Edits to an antibody Fv against a cupin barrel protein

The target was a cupin 2 conserved barrel domain-containing protein from Candidatus Uhrbacteria, or possibly one domain of it. The site comprised a helical stretch near the C-terminus and neighbouring loops. All structures and outcomes reported here came from computation, not from an assay.

Target sequence: MSTSIPQLQDAERLDLGGYTVYIVSATHARSEGYVELPPGKEMQRHHRSVEERLKQIEGDSVVTVFGNDGEPVVHELPRGAELNIPAVTEHIHANPYGKPSLTHWRFEGDIIDTLEEQRMLAKRLEEERST

Starting Fv: VH: QVQLTESGPGLVAPSQSLSITCTVSGFSLSGHLIHWVRQPPGKGLEWLVVILSLGITMYNSALKSRLSISKDNSKSQVFLKMNSLQTDDTAMYYCARGGSMTYWGQGTTLTVSS VL: DIELTQSPATLSVTPGDSVSLSCRASQSVENFLHWYQQKSHESPRLLIKYDNILESGIPSRFSGSGSGTDFTLSINSVETEDFGMYFCQQTQYLSLTFGGGTKLEIK

The predicted pose of the binder on its target:
Amino acid sequence: MSTSIPQLQDAERLDLGGYTVYIVSATHARSEGYVELPPGKEMQRHHRSVEERLKQIEGDSVVTVFGNDGEPVVHELPRGAELNIPAVTEHIHANPYGKPSLTHWRFEGDIIDTLEEQRMLAKRLEEERST
Amino acid sequence: QVQLTESGPGLVAPSQSLSITCTVSGFSLSGHLIHWVRQPPGKGLEWLVVILSLGITMYNSALKSRLSISKDNSKSQVFLKMNSLQTDDTAMYYCARGGSMTYWGQGTTLTVSS
Amino acid sequence: DIELTQSPATLSVTPGDSVSLSCRASQSVENFLHWYQQKSHESPRLLIKYDNILESGIPSRFSGSGSGTDFTLSINSVETEDFGMYFCQQTQYLSLTFGGGTKLEIK
Repeated sequence: MSTSIPQLQDAERLDLGGYTVYIVSATHARSEGYVELPPGKEMQRHHRSVEERLKQIEGDSVVTVFGNDGEPVVHELPRGAELNIPAVTEHIHANPYGKPSLTHWRFEGDIIDTLEEQRMLAKRLEEERST
Repeated sequence: QVQLTESGPGLVAPSQSLSITCTVSGFSLSGHLIHWVRQPPGKGLEWLVVILSLGITMYNSALKSRLSISKDNSKSQVFLKMNSLQTDDTAMYYCARGGSMTYWGQGTTLTVSS
Repeated sequence: DIELTQSPATLSVTPGDSVSLSCRASQSVENFLHWYQQKSHESPRLLIKYDNILESGIPSRFSGSGSGTDFTLSINSVETEDFGMYFCQQTQYLSLTFGGGTKLEIK
């Protein structure tokens, strides 16, 4: 992998209520982008329909993975660390540290529904701020 | 194989409530969003509601007071309820998956008649 | 709500003709504009997503163009299976909305 940080300027930006997703490219065959987690921010527990490949770019983060037995496995992601999260595997991506976290994400498969869902949520949150 | 199948009561009297079910297969509801869309006979399409993978819902503003949506991920089912039915709620009701509605069910007909 | 106006309401053509169907939005929807085909007694079928991206399995004679408020679905060399209704849809704003449709029929 090598994703240029300069491409972040032109990426589609989604403000998801306390964290930011950047979409660099998205097709039914593969998608990639970044997630920016401010200090103390934790994403909601979720899973993806396709294996997710992470690389920590700036700052640090933590991913807690829940196996079939429900036992959590904690993965610390210091800068440069990589993690693959299997399809349909519940996890929580969090930044429990004092500096912003930037993590590259990549899918070799179709997650267009997930990205469209995030677009809808971002639009709803934007509309709520305007009222 | 992605499939969506709607089922419902067919015929309902005015003022009663509609309850229809979208049963899915070939994917998990916990990872995908589902819309409901209706089409009155001989007319165009009207979006009703979406439920997101984690349960967030967004409704057509004109119908919001009469609609509710829920799902049961373990049963692979999405439920639409509409209250205070009138004859102009007569339509084909579809469920569809995806932000650009890539997959559609075959629809279920609702007739509201006394 | 965003109003989508499709024109013409009906388009009568002979197989082999090339046609263009118009969809105009009441305000910019950027590229969040999609096209569906619906044949008699069938569910809608997604043809084009995000203005100009052809859905998998859709013949290359279909194409989309435009942006913002003015969009076009083009069918190069209409085939007999193409007759039916065509709807545009926007997903930029809630509530999501469809156009009123264009009927493509045999002349």

Numbering is sequential along each chain, rather than following an antibody scheme. Binder residues are marked VH or VL, and unmarked residues belong to the target.

The helical part of the site presented acidic Asp113, Glu116 and Glu117, hydrophobic Met120 and Leu121, basic Arg119, Lys123 and Arg124, and finally Glu127. The loops contributed His28 and Gln44 to Ser49. In the starting model, VH reached Asp113, Glu117, the hydrophobic pair and the His47 loop, while VL lay against Glu116 and the basic residues. The starting Fv served as the first lead, and each mutant was made from and compared with the current lead.

Mutant 1. VH Gly98Lys, VL Leu94Tyr and VL Leu96Phe were predicted to impair binding severely. In the current lead, VH Gly98 in CDR-H3 had only grazed Asp113, while in CDR-L3, VL Leu94 had packed against Arg124 and VL Leu96 had brushed Met120. The mutant could not be placed reliably on the target, so its contacts were unknown. All three side chains grew, making crowding plausible, but no single edit could be blamed.

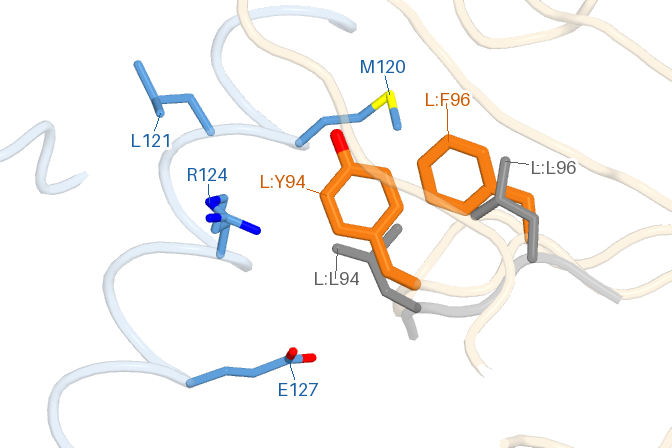
VL Leu94Tyr and VL Leu96Phe are overlaid on the earlier pose near Met120, Leu121, Arg124 and Glu127, with old side chains gray, new ones orange and target residues blue. Here and below, any dashes link polar atoms that lie close in one sampled model; only those that persist from model to model count as bonds in the text.

Mutant 2. With VH Ser30Thr, VH Met58Ile and VL Leu94Phe, computed binding went up sharply. VH Thr30 in CDR-H1 packed against His47, to which the serine had hydrogen-bonded. VH Ile58 in CDR-H2 kept the methionine's contact with Arg124 but not with Met120, and VH Val50 also lost Met120. VL Phe94 still lay against Arg124 and now reached Glu127, through packing and a backbone hydrogen bond. A flat ring suits the long arginine side chain and may have helped, although its contribution was not isolated. All three edits were carried forward.

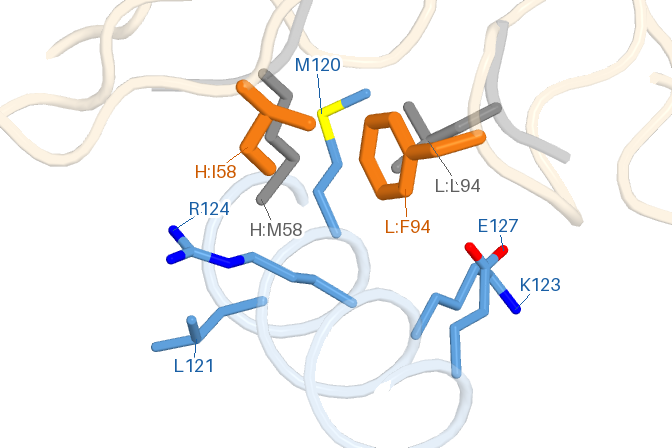
VL Leu94Phe and VH Met58Ile are shown with Met120, Leu121, Lys123, Arg124 and Glu127.

Mutant 3. VH Leu52Ile, VH Arg97Leu and VL Tyr50Asn were predicted to diminish binding greatly. Previously, VH Leu52 in CDR-H2 had rested on Glu117, VH Arg97 in CDR-H3 had formed a salt bridge with Asp113, and VL Tyr50 in CDR-L2 had hydrogen-bonded to Glu116. No dependable pose emerged. Leucine cannot pair with a carboxylate and asparagine has much less reach than tyrosine, so either change may have left an acidic residue poorly matched.

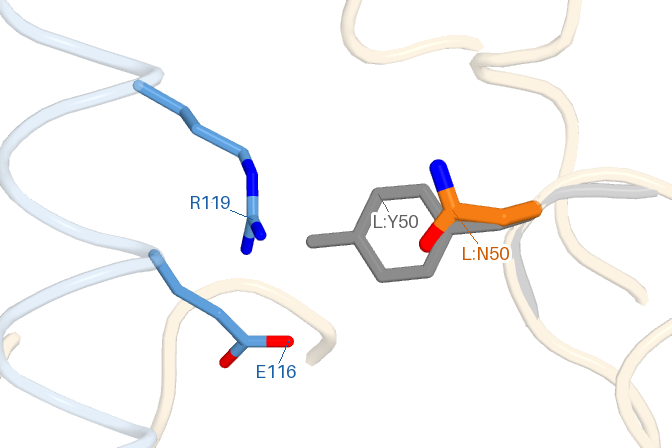
VL Tyr50Asn is overlaid on the earlier pose beside Glu116 and Arg119.

Mutant 4. Computed binding went down steeply with VH Gly31Asn, VL Tyr50Asn and VL Phe94Gly. VH Gly31 in CDR-H1 had made only marginal contact with Thr114, and the mutant's own placement was uncertain. The VL edits removed two aromatic side chains, one facing Glu116 and the other covering Arg124 and Glu127. Losing that much contact surface was a likely cause.

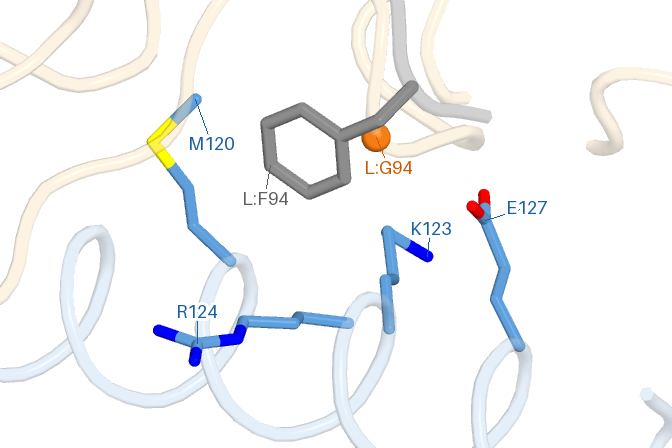
VL Phe94Gly is overlaid on the earlier pose near Met120, Lys123, Arg124 and Glu127.

Mutant 5. The pair VH Gly99Trp and VL Tyr50Ile was predicted to impair binding heavily. Both original residues had hydrogen-bonded to Glu116, in the case of VH Gly99 in CDR-H3 through a backbone bond. The new complex could not be modelled with confidence. Tryptophan may have been too bulky for so close an approach, and isoleucine offered neither a ring nor a hydroxyl to the glutamate.

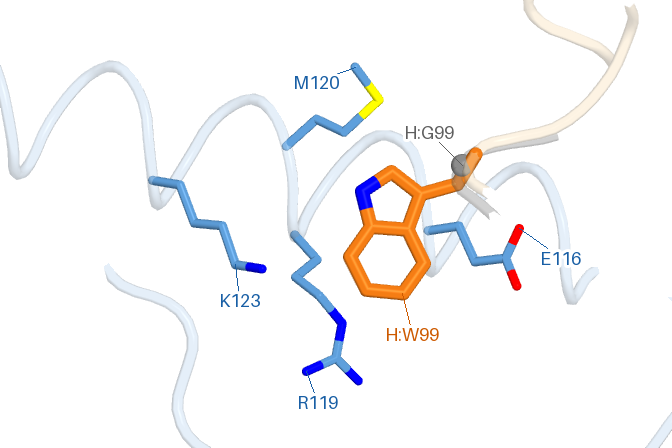
VH Gly99Trp is shown with Glu116, Arg119, Met120 and Lys123.

Mutant 6. VH Arg97Ala, VH Gly98Ser and VL Phe94Lys sent computed binding far down. No trustworthy pose was obtained. Alanine could not replace the salt bridge to Asp113, and serine added a side chain where glycine had skimmed Asp113 and Glu116. The lysine might in principle have paired with Glu127, but it also put a positive charge where the ring had lain against Arg124.

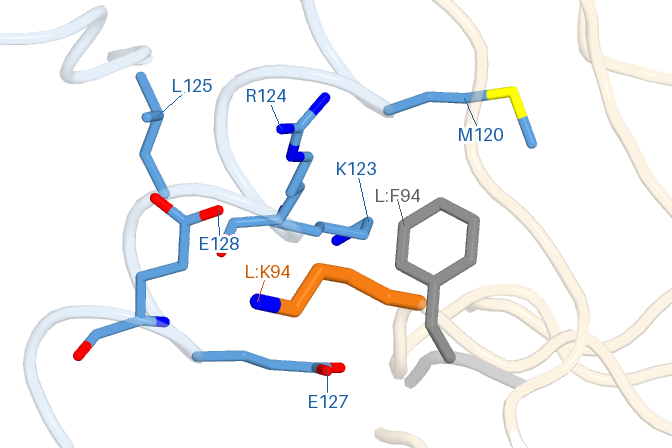
VL Phe94Lys is overlaid on the earlier pose among Met120, Lys123, Arg124, Leu125, Glu127 and Glu128.

Mutant 7. Together, VH Ser53Gly and VH Ile58Leu were predicted to diminish binding substantially. These CDR-H2 positions had held Glu117 by side-chain and backbone hydrogen bonds, and Arg124 by packing, respectively. The mutant's binding mode was unresolved. Glycine lacks the serine hydroxyl and loosens a loop, which could explain the result, although the altered branching of leucine may also have mattered.

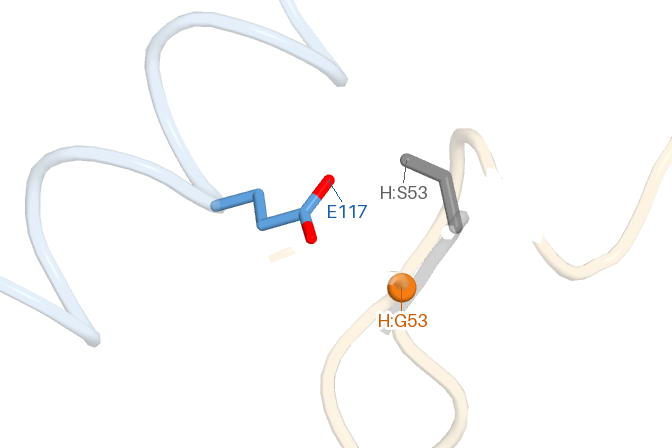
VH Ser53Gly is shown beside Glu117.

Mutant 8. When VH Ile58Leu was combined with VL Lys49Asp, computed binding went down by a wide margin. VL Lys49, a framework residue, had hydrogen-bonded to His28 in the starting model but hardly met it in the current lead. That faint contact did not account for the lack of a reliable pose. Reversing a charge near the acidic part of the helix may have been unfavorable, but the leucine, shared with mutant 7, was also suspect.

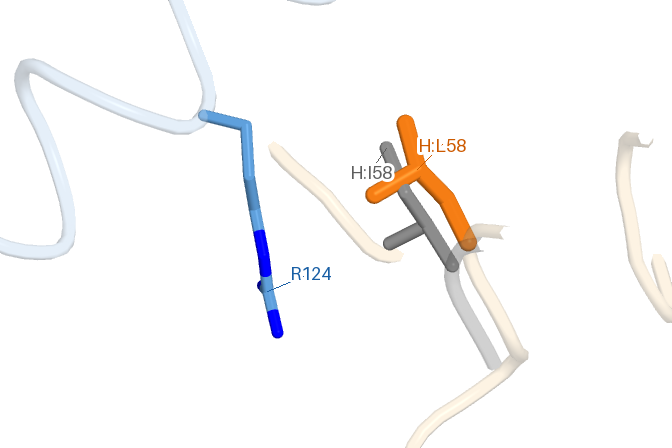
VH Ile58Leu is shown beside Arg124.

Mutant 9. VH Arg97Gly with VH Gly98Glu was predicted to impair binding drastically. The pair removed the positive partner of Asp113 and introduced a carboxylate at a position bordering Asp113 and Glu116. Without a credible pose the new contacts could not be read, but charge repulsion and an altered CDR-H3 shape were both reasonable explanations.

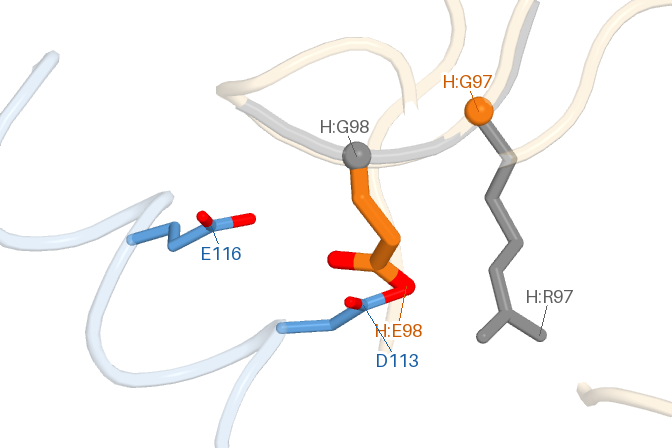
VH Gly98Glu and VH Arg97Gly are overlaid on the earlier pose near Asp113 and Glu116.

Mutant 10. VH Gly31Asn and VH Thr102Ser were predicted to boost binding. Whereas the glycine had scarcely reached Thr114, VH Asn31 hydrogen-bonded to His47 and packed against Ser49, a good use of a small amide beside a polar loop. VH position 102, in CDR-H3, made no persistent target contact before or after. The asparagine was therefore the likelier contributor, though not tested alone, and its presence here suggested that the VL edits had caused the loss in mutant 4. Both edits entered the current lead.

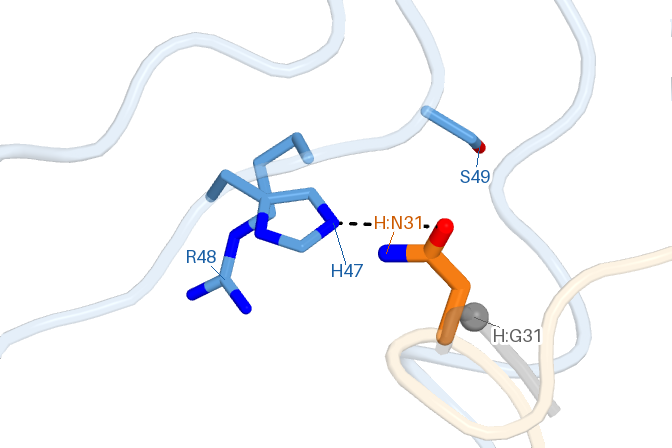
VH Gly31Asn is shown with His47, Arg48 and Ser49.

Mutant 11. Computed binding went down with VH Thr30Gln, VH Arg97His and VH Gly98Asn. VH Thr30 had by now both packed against and hydrogen-bonded to His47, and glutamine kept only the packing. VH His97, shorter than arginine and usually neutral, made only slight contact with Asp113 in place of the salt bridge. VH Asn98 remained as peripheral to Asp113 and Glu116 as the glycine, and VH Ser100 lost its hydrogen bond to Glu116. The decline probably reflected these combined polar losses.

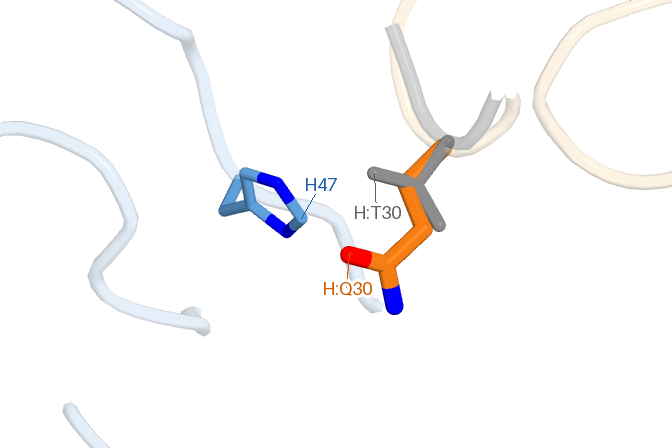
VH Thr30Gln is shown beside His47.

Mutant 12. VH Leu33Arg and VL Phe32Tyr were predicted to diminish binding strongly. VH Leu33 in CDR-H1 had packed against Glu117, and VL Phe32 in CDR-L1, initially against Arg119, had come to lie on Lys123. The mutant found no convincing placement. Arginine might seem a natural partner for Glu117, but it may have been too long for the space that leucine filled. An effect of the added tyrosine hydroxyl could not be excluded.

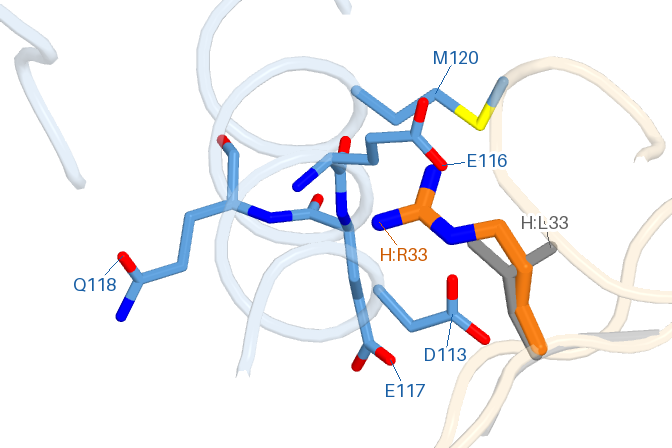
VH Leu33Arg is overlaid on the earlier pose near Asp113, Glu116, Glu117, Gln118 and Met120.

Mutant 13. With VH His35Phe and VH Ser53Asn, computed binding went down markedly. VH His35 in CDR-H1 had packed against Met120, and VH Ser53 had hydrogen-bonded to Glu117. The resulting pose was too uncertain to interpret. Phenylalanine is larger and less polar than histidine, and asparagine holds its donor group farther out than serine. Together with mutant 7, this suggested that Glu117 preferred a short hydroxyl, although neither mutant isolated that position.

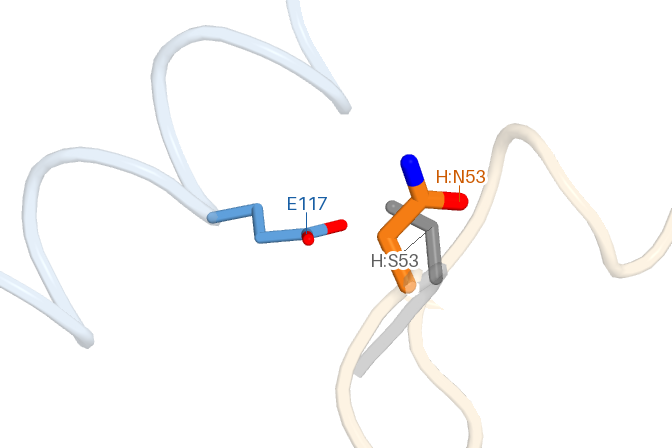
VH Ser53Asn is overlaid on the earlier pose beside Glu117.

Mutant 14. The combination of VH Ile58Val, VL Tyr50Trp and VL Thr91Ile was predicted to impair binding considerably, by a large margin. Valine shortened the side chain that had met Arg124, and tryptophan enlarged the ring that had packed against and hydrogen-bonded to Glu116. Isoleucine added bulk in CDR-L3, where threonine had lightly touched Met120 and Lys123. No reliable complex was produced, so poor fit at one or more of these positions remained an inference.

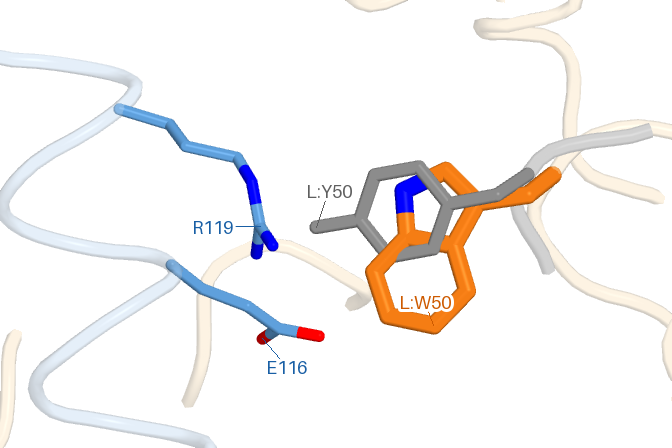
VL Tyr50Trp is shown with Glu116 and Arg119.

Mutant 15. VH Leu52Phe and VL Phe32Asp were predicted to improve binding. VH Phe52 kept the leucine's packing against Glu117 and Leu121 and extended it to Met120, covering more of the hydrophobic patch. VL Asp32 replaced packing against Lys123 with a salt bridge. Nearby, VL Glu30 also paired with Lys123, VL Lys49 paired with Glu116, and VL Tyr50 gained packing against Arg119. VH Gly99 and VL Tyr50 lost their hydrogen bonds to Glu116, so those bonds appeared dispensable in this setting. Better coverage and charge matching could each have contributed, and both edits were retained.

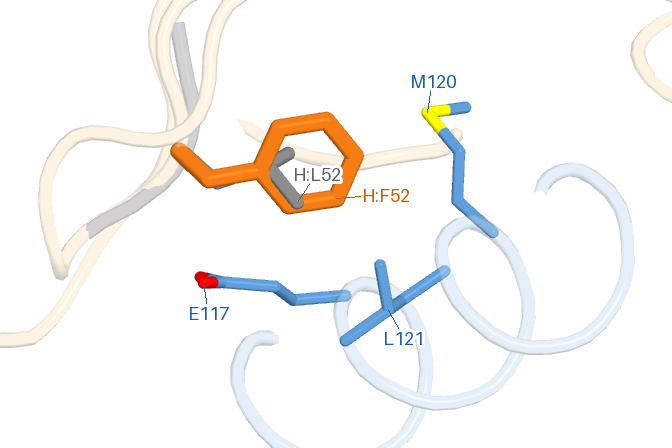
VH Leu52Phe is shown with Glu117, Met120 and Leu121.

Mutant 16. For VH Leu54Asn, VH Ile58Tyr and VL Glu30Asp, computed binding went down sharply. In CDR-H2, VH Asn54 hydrogen-bonded to Gln44 but gave up the leucine's packing against Gln44 and His46, while VH Tyr58 still lay against Arg124. VL Asp30 in CDR-L1, one methylene shorter than glutamate, hardly reached Lys123 and lost the salt bridge. VL Tyr50 also lost Arg119. The new hydrogen bond apparently did not compensate for these losses.

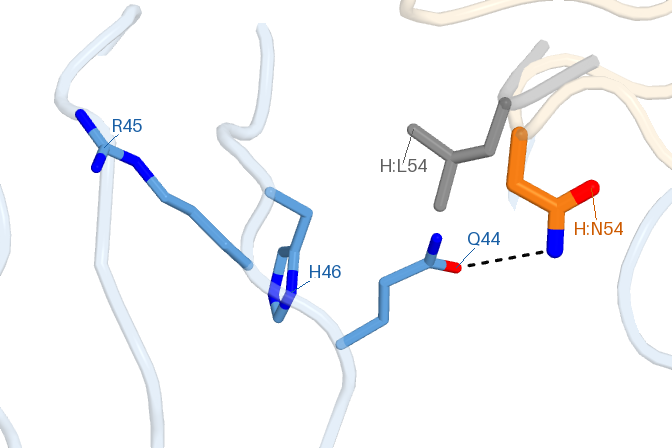
VH Leu54Asn is shown with Gln44, Arg45 and His46.

The best design overall was mutant 15, which had a confidently modelled interface and was predicted to bind far better than the starting Fv. It carried VH Ser30Thr, Gly31Asn, Leu52Phe, Met58Ile and Thr102Ser, together with VL Phe32Asp and Leu94Phe.

Final Fv: VH: QVQLTESGPGLVAPSQSLSITCTVSGFSLTNHLIHWVRQPPGKGLEWLVVIFSLGITIYNSALKSRLSISKDNSKSQVFLKMNSLQTDDTAMYYCARGGSMSYWGQGTTLTVSS VL: DIELTQSPATLSVTPGDSVSLSCRASQSVENDLHWYQQKSHESPRLLIKYDNILESGIPSRFSGSGSGTDFTLSINSVETEDFGMYFCQQTQYFSLTFGGGTKLEIK

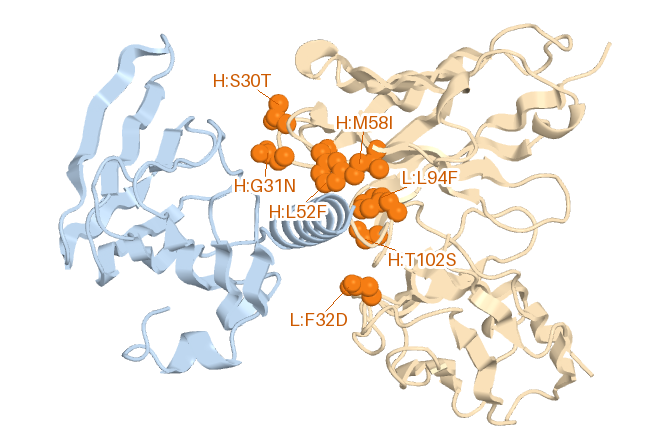
The whole final complex is shown with the target pale blue, the binder pale orange and side chains that differ from the start as orange spheres.

The predictions favored a binder that matched the charges along the helix and covered its hydrophobic middle. The acidic residues took positive or hydrogen-bonding partners: VH Arg97 and VH His32 for Asp113, VL Lys49 and VH Ser100 for Glu116, and the small hydroxyl of VH Ser53 for Glu117. Lys123 took carboxylates able to reach it, VL Glu30 and VL Asp32, along with VL Gln92. Met120, Leu121 and Arg124 favored aromatic and aliphatic cover, chiefly from VH Phe52, VH Ile56, VH Ile58 and VL Phe94, while VL Tyr50 spanned Glu116 and Arg119. The target's loop suited small polar residues beside His47, VH Thr30 and VH Asn31, and nonpolar VH Leu54 against Gln44 and His46.

Because edits always came in groups, the changes to avoid were less certain individually. The predictions disfavored every mutant that replaced VH Arg97, VH Ser53 or VL Tyr50, added a side chain at VH Gly98 or VH Gly99, or exchanged VH Ile58 or VL Phe94 once these were in place. They also argued against acidic residues near Asp113 and Glu116, and against shortening a side chain that had to reach Lys123.